Shaping a minibinder against a DUF493 protein

The starting design was a 94-residue minibinder that laid its first helix across the strands and an adjoining loop of a DUF493 domain-containing protein from Geovibrionaceae.

Target sequence: MSETMKELMEFPVIYTFKAMGTNDRKFVNDIKRVFDSKTIDSLIEKPSSKGTYISVSVTTEVADYEELQQIYMSIKNVAGLKYHL

Starting binder: GLVYYEKGNAKVEVEQFEKDGKAKGRVTISVRLKDEDELDRLDDILFDLLEEVHDAKSKKEREKILKKYGKKLVKFVKKHDKGDEYVYLTMNID

In silico complex, binder last:
């Protein structure tokens, strides 16, 4: 996310975080745990065709830029992550 | 790199390099997508790439797979770089 895009965001915002990683209990649970303190509007898990990998998409209200950054930092630190959006 | 495409805001780069004696890959994509359906299609391509690389049994097979999916990603960004939602991602491949 560019610095310019961050400056243009208006909060609060309903935002979808998408994390892609290894398809195991620990990865999925660790992603879900990032959002333990939040009300979740939508949570979608989509395994890859052979089931080796999984996408976890979480939609939630983000109150401000600091919260957005904290969530991204938490996602980046989850073991098994391949990429995030 | 193995594959490189850049025109306007659309970009695909697929690289192979060595780290600690092991072959590594990196995929970088920039594209403007219309909606969630196009994002899901991009995800499907990336998941298939990860699955095939996971099953690769040699450096040569890995390189062939990276080139194959690099070309698919180029076709994808050429066809779909018509939306308002900017997507930029980097995926590291072990």
């Amino acid at each position: 996310m560019s610095e310019t895009m961050k400056e243009l965001m208006e909060f609060p915002v309903i935002y979808t975080f998408k994390a892609m990683g290894t398809n195991d209990r620990k990865f999925v649970n660790d992603i879900k745990r990032v959002f333990d303190s939040k009300t979740i509007d939508s949570l979608i898990e989509k395994p890859s065709s052979k089931g080796t990998y999984i996408s976890v998409s979480v939609t939630t209200e983000v109150a401000d830029y600091e919260e957005l950054q904290q969530i991204y930092m938490s996602i980046k630190n989850v073991a098994g992550l391949k990429y995030h959006l | 790199g193995l594959v490189y495409y850049e025109k306007g805001n659309a970009k695909v780069e697929v690289e192979q390099f060595e780290k600690d004696g092991k072959a590594k890959g990196r995929v970088t994509i920039s594209v403007r997508l219309k909606d969630e359906d196009e994002l899901d299609r991009l995800d499907d391509i990336l998941f298939d790439l990860l699955e095939e690389v996971h099953d690769a049994k040699s450096k040569k097979e890995r390189e062939k797979i990276l080139k194959k999916y690099g070309k698919k990603l180029v076709k994808f960004v050429k066809k779909h770089d018509k939306g308002d939602e900017y997507v930029y991602l980097t995926m590291n491949i072990d």

Along that helix, binder E36 and D40 formed salt bridges with target K18, and binder D44 formed one with target K46. Binder D43 hydrogen-bonded to target Y83, binder F47 lay against target M20 and Y53, and binder E51 reached into the target's S48–T52 loop. From the fourth strand, binder L89 met target Y83 and L85.

All structures and binding changes here were computed, not measured. Mutations always refer to the binder, and each trial was compared with the parent, the best design up to that point.

Carrying F47L, the binder in the first trial was predicted to attach more firmly. Leucine kept the ring's contacts with target M20, S48 and Y53 but gave up P47, I54 and S55, while binder D43 gained hydrogen bonds to target S55 and Y83. The smaller nonpolar side chain may have let the helix settle better. This variant became the parent.

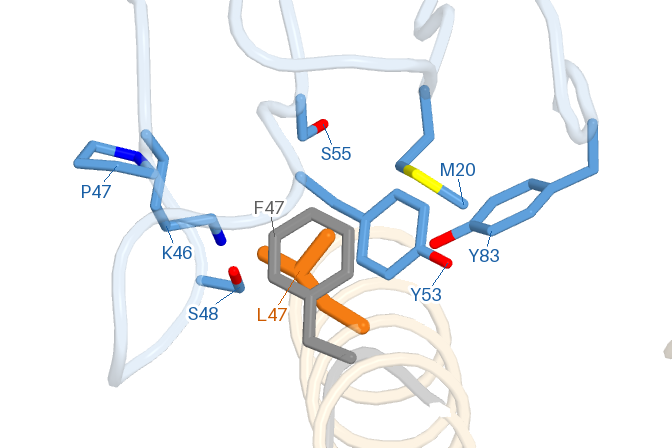
F47L near target M20, S48 and Y53, with the old side chain gray, the new one orange and target residues blue. Each close-up shows one of several predicted models, with close polar atoms joined by dashes; a bond that most other predictions lack is treated as absent in the text.

Versus the parent, R32H/D43G/L47M was probably the weaker binder, and it was dropped. Position 32, on the third strand, had no lasting target contact either way. Methionine reached further than leucine, to target I54 and S55, but glycine lost the side-chain hydrogen bonds to target S55 and Y83. That loss, and glycine's tendency to loosen helices, were plausible causes, though neither was tested alone.

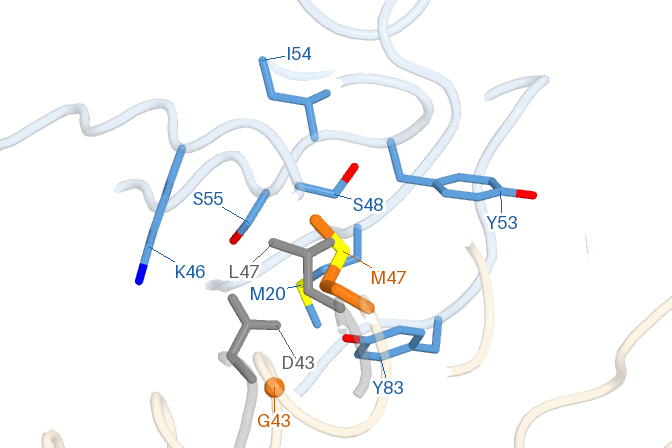
L47M and D43G near target M20, I54, S55 and Y83.

In the third trial, D44Q seemed to leave predicted complex formation unaffected, so the parent stayed. The salt bridge to target K46 disappeared, and binder E51 gained a hydrogen bond to the backbone of target S49. The charge pair apparently contributed little, as is common where water competes.

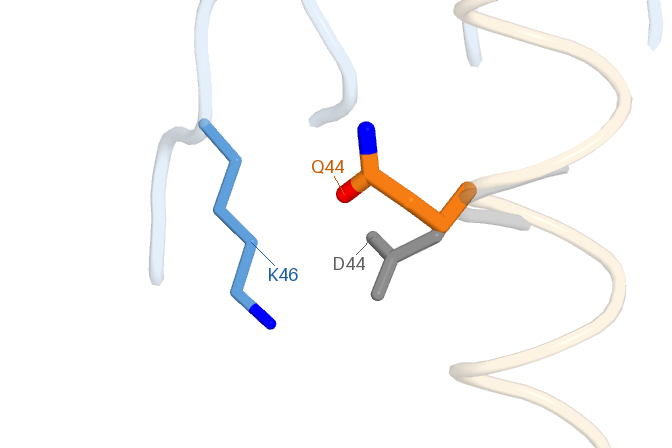
D44Q beside target K46.

With D43Y/L47F, the binder was expected to attach far less firmly. The model could not place this variant reliably, so its contacts were unknown. Phenylalanine had been accommodated in the starting design, which cast suspicion on the tyrosine or on crowding between two rings one helical turn apart. Neither mutation was kept.

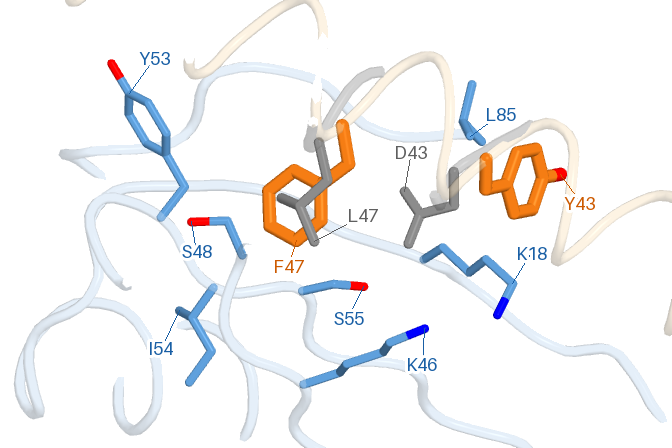
L47F and D43Y near target K18, Y53, S55 and L85.

The R32V variant was probably about as good a binder as the parent, going by the prediction, and was not adopted. Neither arginine nor valine held a contact with the target, so even losing a charge mattered little here.

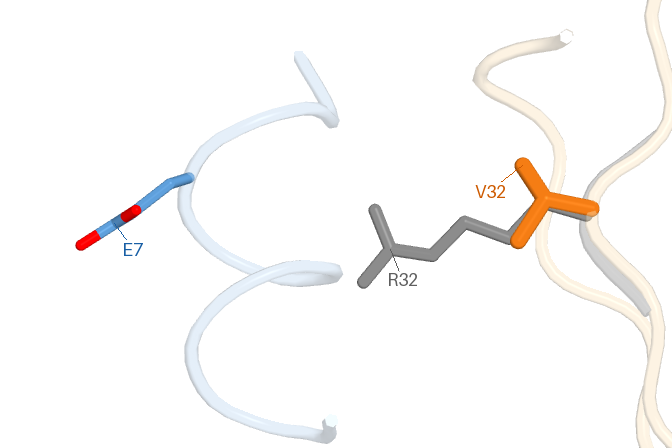
R32V with target E7.

Next, E36I appeared to leave modelled complex formation about the same, and the parent stood. Near the start of the helix, isoleucine rested against target T16 as glutamate had. This contact seemed indifferent to charge.

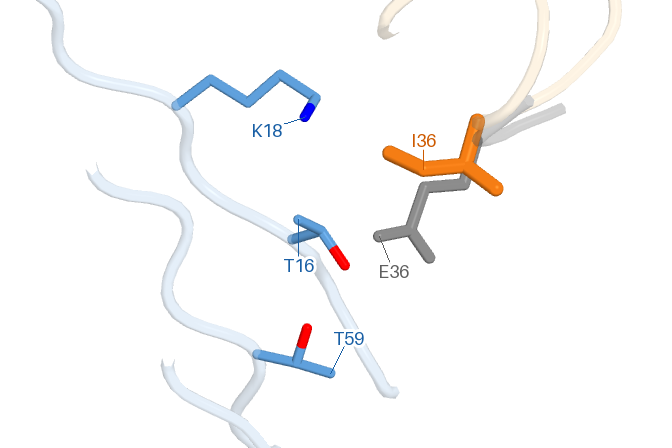
E36I near target T16, K18 and T59.

Carrying D43N, the binder was predicted to hold the target more firmly. Asparagine retained hydrogen bonds to target S55 and Y83 and added contact with target M20, while binder D48 gained a hydrogen bond to target S49. A neutral amide is easier to bury than a carboxylate, which probably suited the nonpolar surroundings of target M20 and L85. D43N joined F47L in the parent.

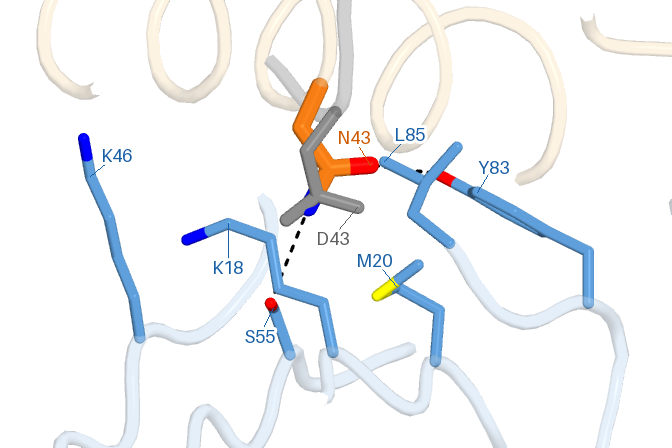
D43N among target M20, S55, Y83 and L85.

Against this parent, N43M was predicted to be the weaker binder and was discarded. Methionine touched target K18, M20, Y83 and L85, but made neither of asparagine's hydrogen bonds. Binder L46 and L50 also lost contact with target Y83. Nonpolar bulk alone was apparently not enough at this position.

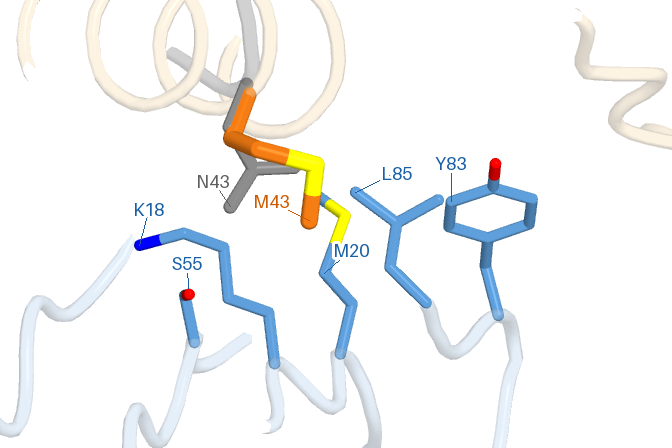
N43M among target K18, M20, S55, Y83 and L85.

In the ninth trial, L47Q seemed to disfavor the modelled complex, so leucine stayed. Glutamine still met target M20 and S48 and bonded to the backbone of target K46, but it lost target Y53 and I54. One new hydrogen bond probably could not repay the loss of leucine's nonpolar fit.

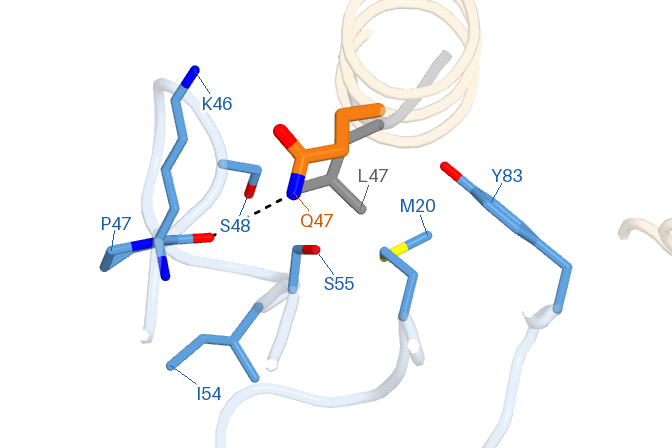
L47Q near target M20, K46, S48 and I54.

With E36T, the binder was expected to attach about as firmly as before, and the parent was retained. In this parent, glutamate touched target T16 and formed a salt bridge with target K18. Threonine did neither, which suggested that this edge of the interface bore little load.

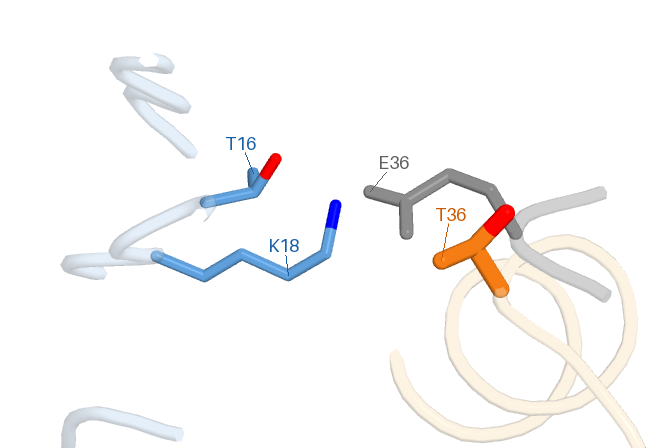
E36T near target T16 and K18.

Compared with the parent, D44Q/T90N was predicted to be the stronger binder, and both mutations were carried forward. Glutamine exchanged the salt bridge with target K46 for glancing contact with target P47, S48 and S49. On the fourth strand, threonine had only brushed the target's N-terminus, and asparagine made no stable contact. Binder N43 gained a backbone hydrogen bond to target Y83. These small shifts did not clearly explain the gain. D44Q had been neutral in an earlier parent, but T90N was never tried alone, so the credit remained shared.

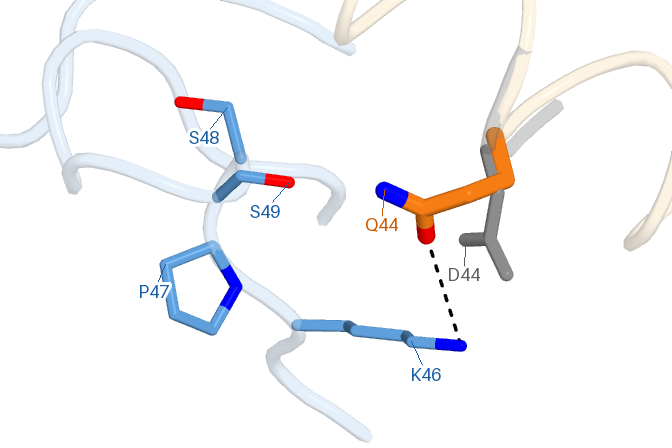
D44Q near target K46, P47, S48 and S49.

The combination L47D/D48N/E51R appeared to strongly disfavor complex formation in the model and was rejected. No dependable arrangement emerged. In the parent, binder L47 covered target M20 and Y53, binder D48 bonded to target S49, and binder E51 bonded to target S48, T52 and the loop backbone. Putting a charge on the nonpolar patch and reversing the charge at the loop were both plausible causes.

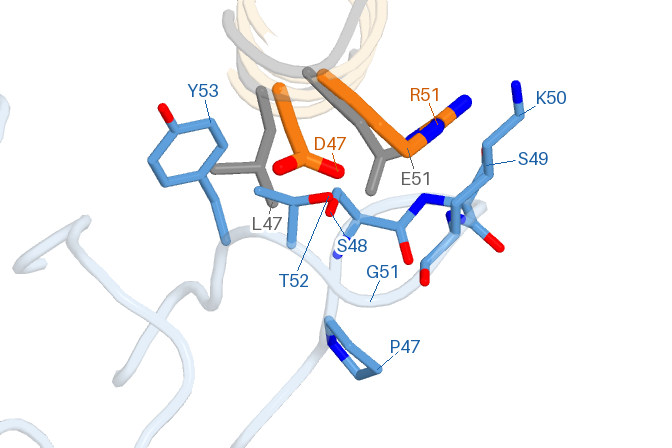
E51R and L47D, laid onto the earlier design's pose, near target S48–Y53.

Carrying L89I, the binder was computed to attach less firmly, and the parent was unchanged. Isoleucine kept target L85 but lost target Y83, and binder L47 lost target Y53. Branching closer to the backbone may have altered the fit in this particular parent.

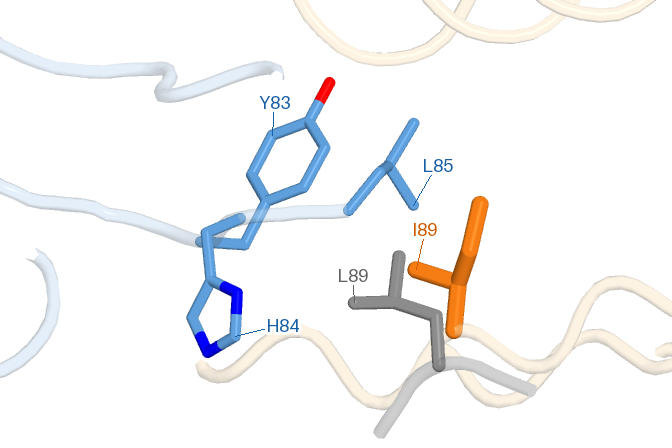
L89I beside target Y83, H84 and L85.

Versus the parent, D37K/N43W/L89I was probably the stronger binder in the model, and it became the new parent. Position 37, on the helix, made no persistent contact before or after. Tryptophan spread across target K18, A19, M20, Y83, H84 and L85 and still hydrogen-bonded to target S55, though no longer to Y83. Binder I89 now reached both target Y83 and L85, and binder Q44 bonded to the backbone of target P47. An indole offers a broad nonpolar face together with a hydrogen-bond donor, a pairing methionine lacked. That made N43W an attractive explanation, especially as L89I alone had hurt, but no variant isolated it.

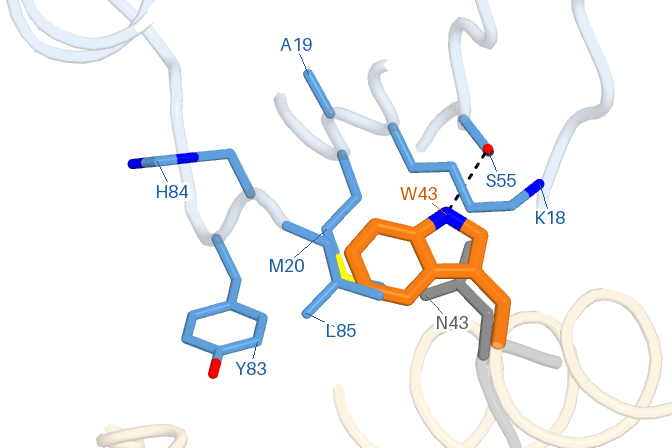
N43W among target K18, A19, M20, S55, Y83, H84 and L85.

Relative to the parent, L47R/E51W/Y88I was predicted to strongly disfavor the complex and was set aside. Its placement was too uncertain for contacts to be read. Binder Y88, on the fourth strand, had only grazed the target. The likelier problems were a charged arginine against target M20 and Y53, and a tryptophan unable to reproduce glutamate's hydrogen bonds to the loop.

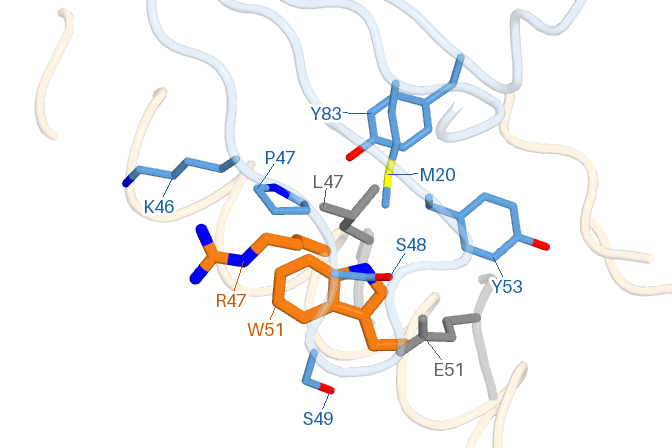
E51W and L47R near target M20, S48, S49 and Y53.

With D40E/E51R, the binder was expected to attach far less firmly, and again no trustworthy complex was obtained. D40E kept the charge that paired with target K18 while lengthening the side chain. E51R replaced a hydrogen-bond acceptor with a donor and brought positive charge toward target K50. The latter seemed more disruptive, although the two were not separated. The parent was kept.

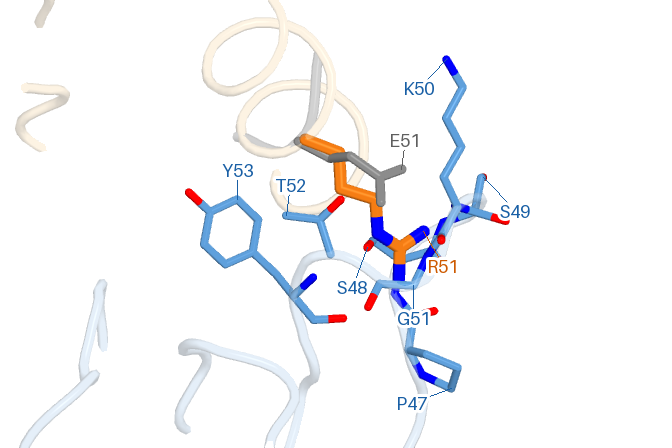
E51R, laid onto the earlier design's pose, near target S48, K50 and T52.

The best design overall came from the fourteenth trial and carried D37K/N43W/D44Q/F47L/L89I/T90N. Its modelled interface was confident, and its predicted binding was far better than that of the starting design.

Final binder: GLVYYEKGNAKVEVEQFEKDGKAKGRVTISVRLKDEKELDRLWQILLDLLEEVHDAKSKKEREKILKKYGKKLVKFVKKHDKGDEYVYINMNID

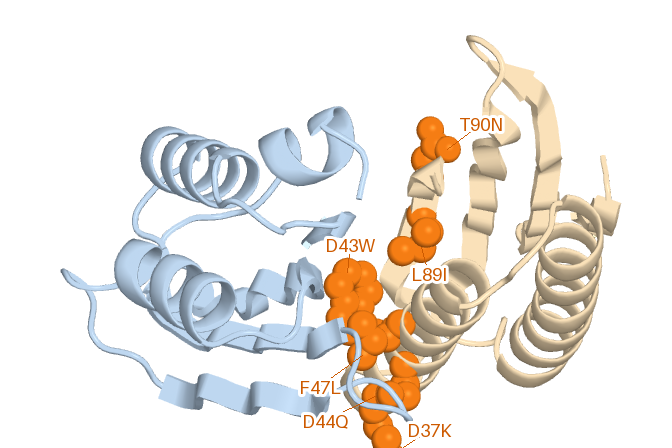
The whole final complex, with the target pale blue, the binder pale orange and side chains that differ from the start as orange spheres.

For this target, the predictions favored a helix anchored at binder positions 43, 47 and 51. Position 43 did best with a neutral side chain that hydrogen-bonded to target S55 while covering target M20 and L85: asparagine or, alongside other mutations, tryptophan. Position 47 favored leucine, compact and nonpolar, against target M20 and Y53. Position 51 appeared to need glutamate for the target loop, though it was only ever replaced in combinations. In support, binder D40 paired with target K18, and an aliphatic residue at 89 met target Y83 and L85, while binder positions 32, 36 and 44 tolerated change. The predictions argued against glycine or methionine at 43, the tyrosine–phenylalanine pair at 43 and 47, polar or charged residues at 47, and arginine or tryptophan at 51.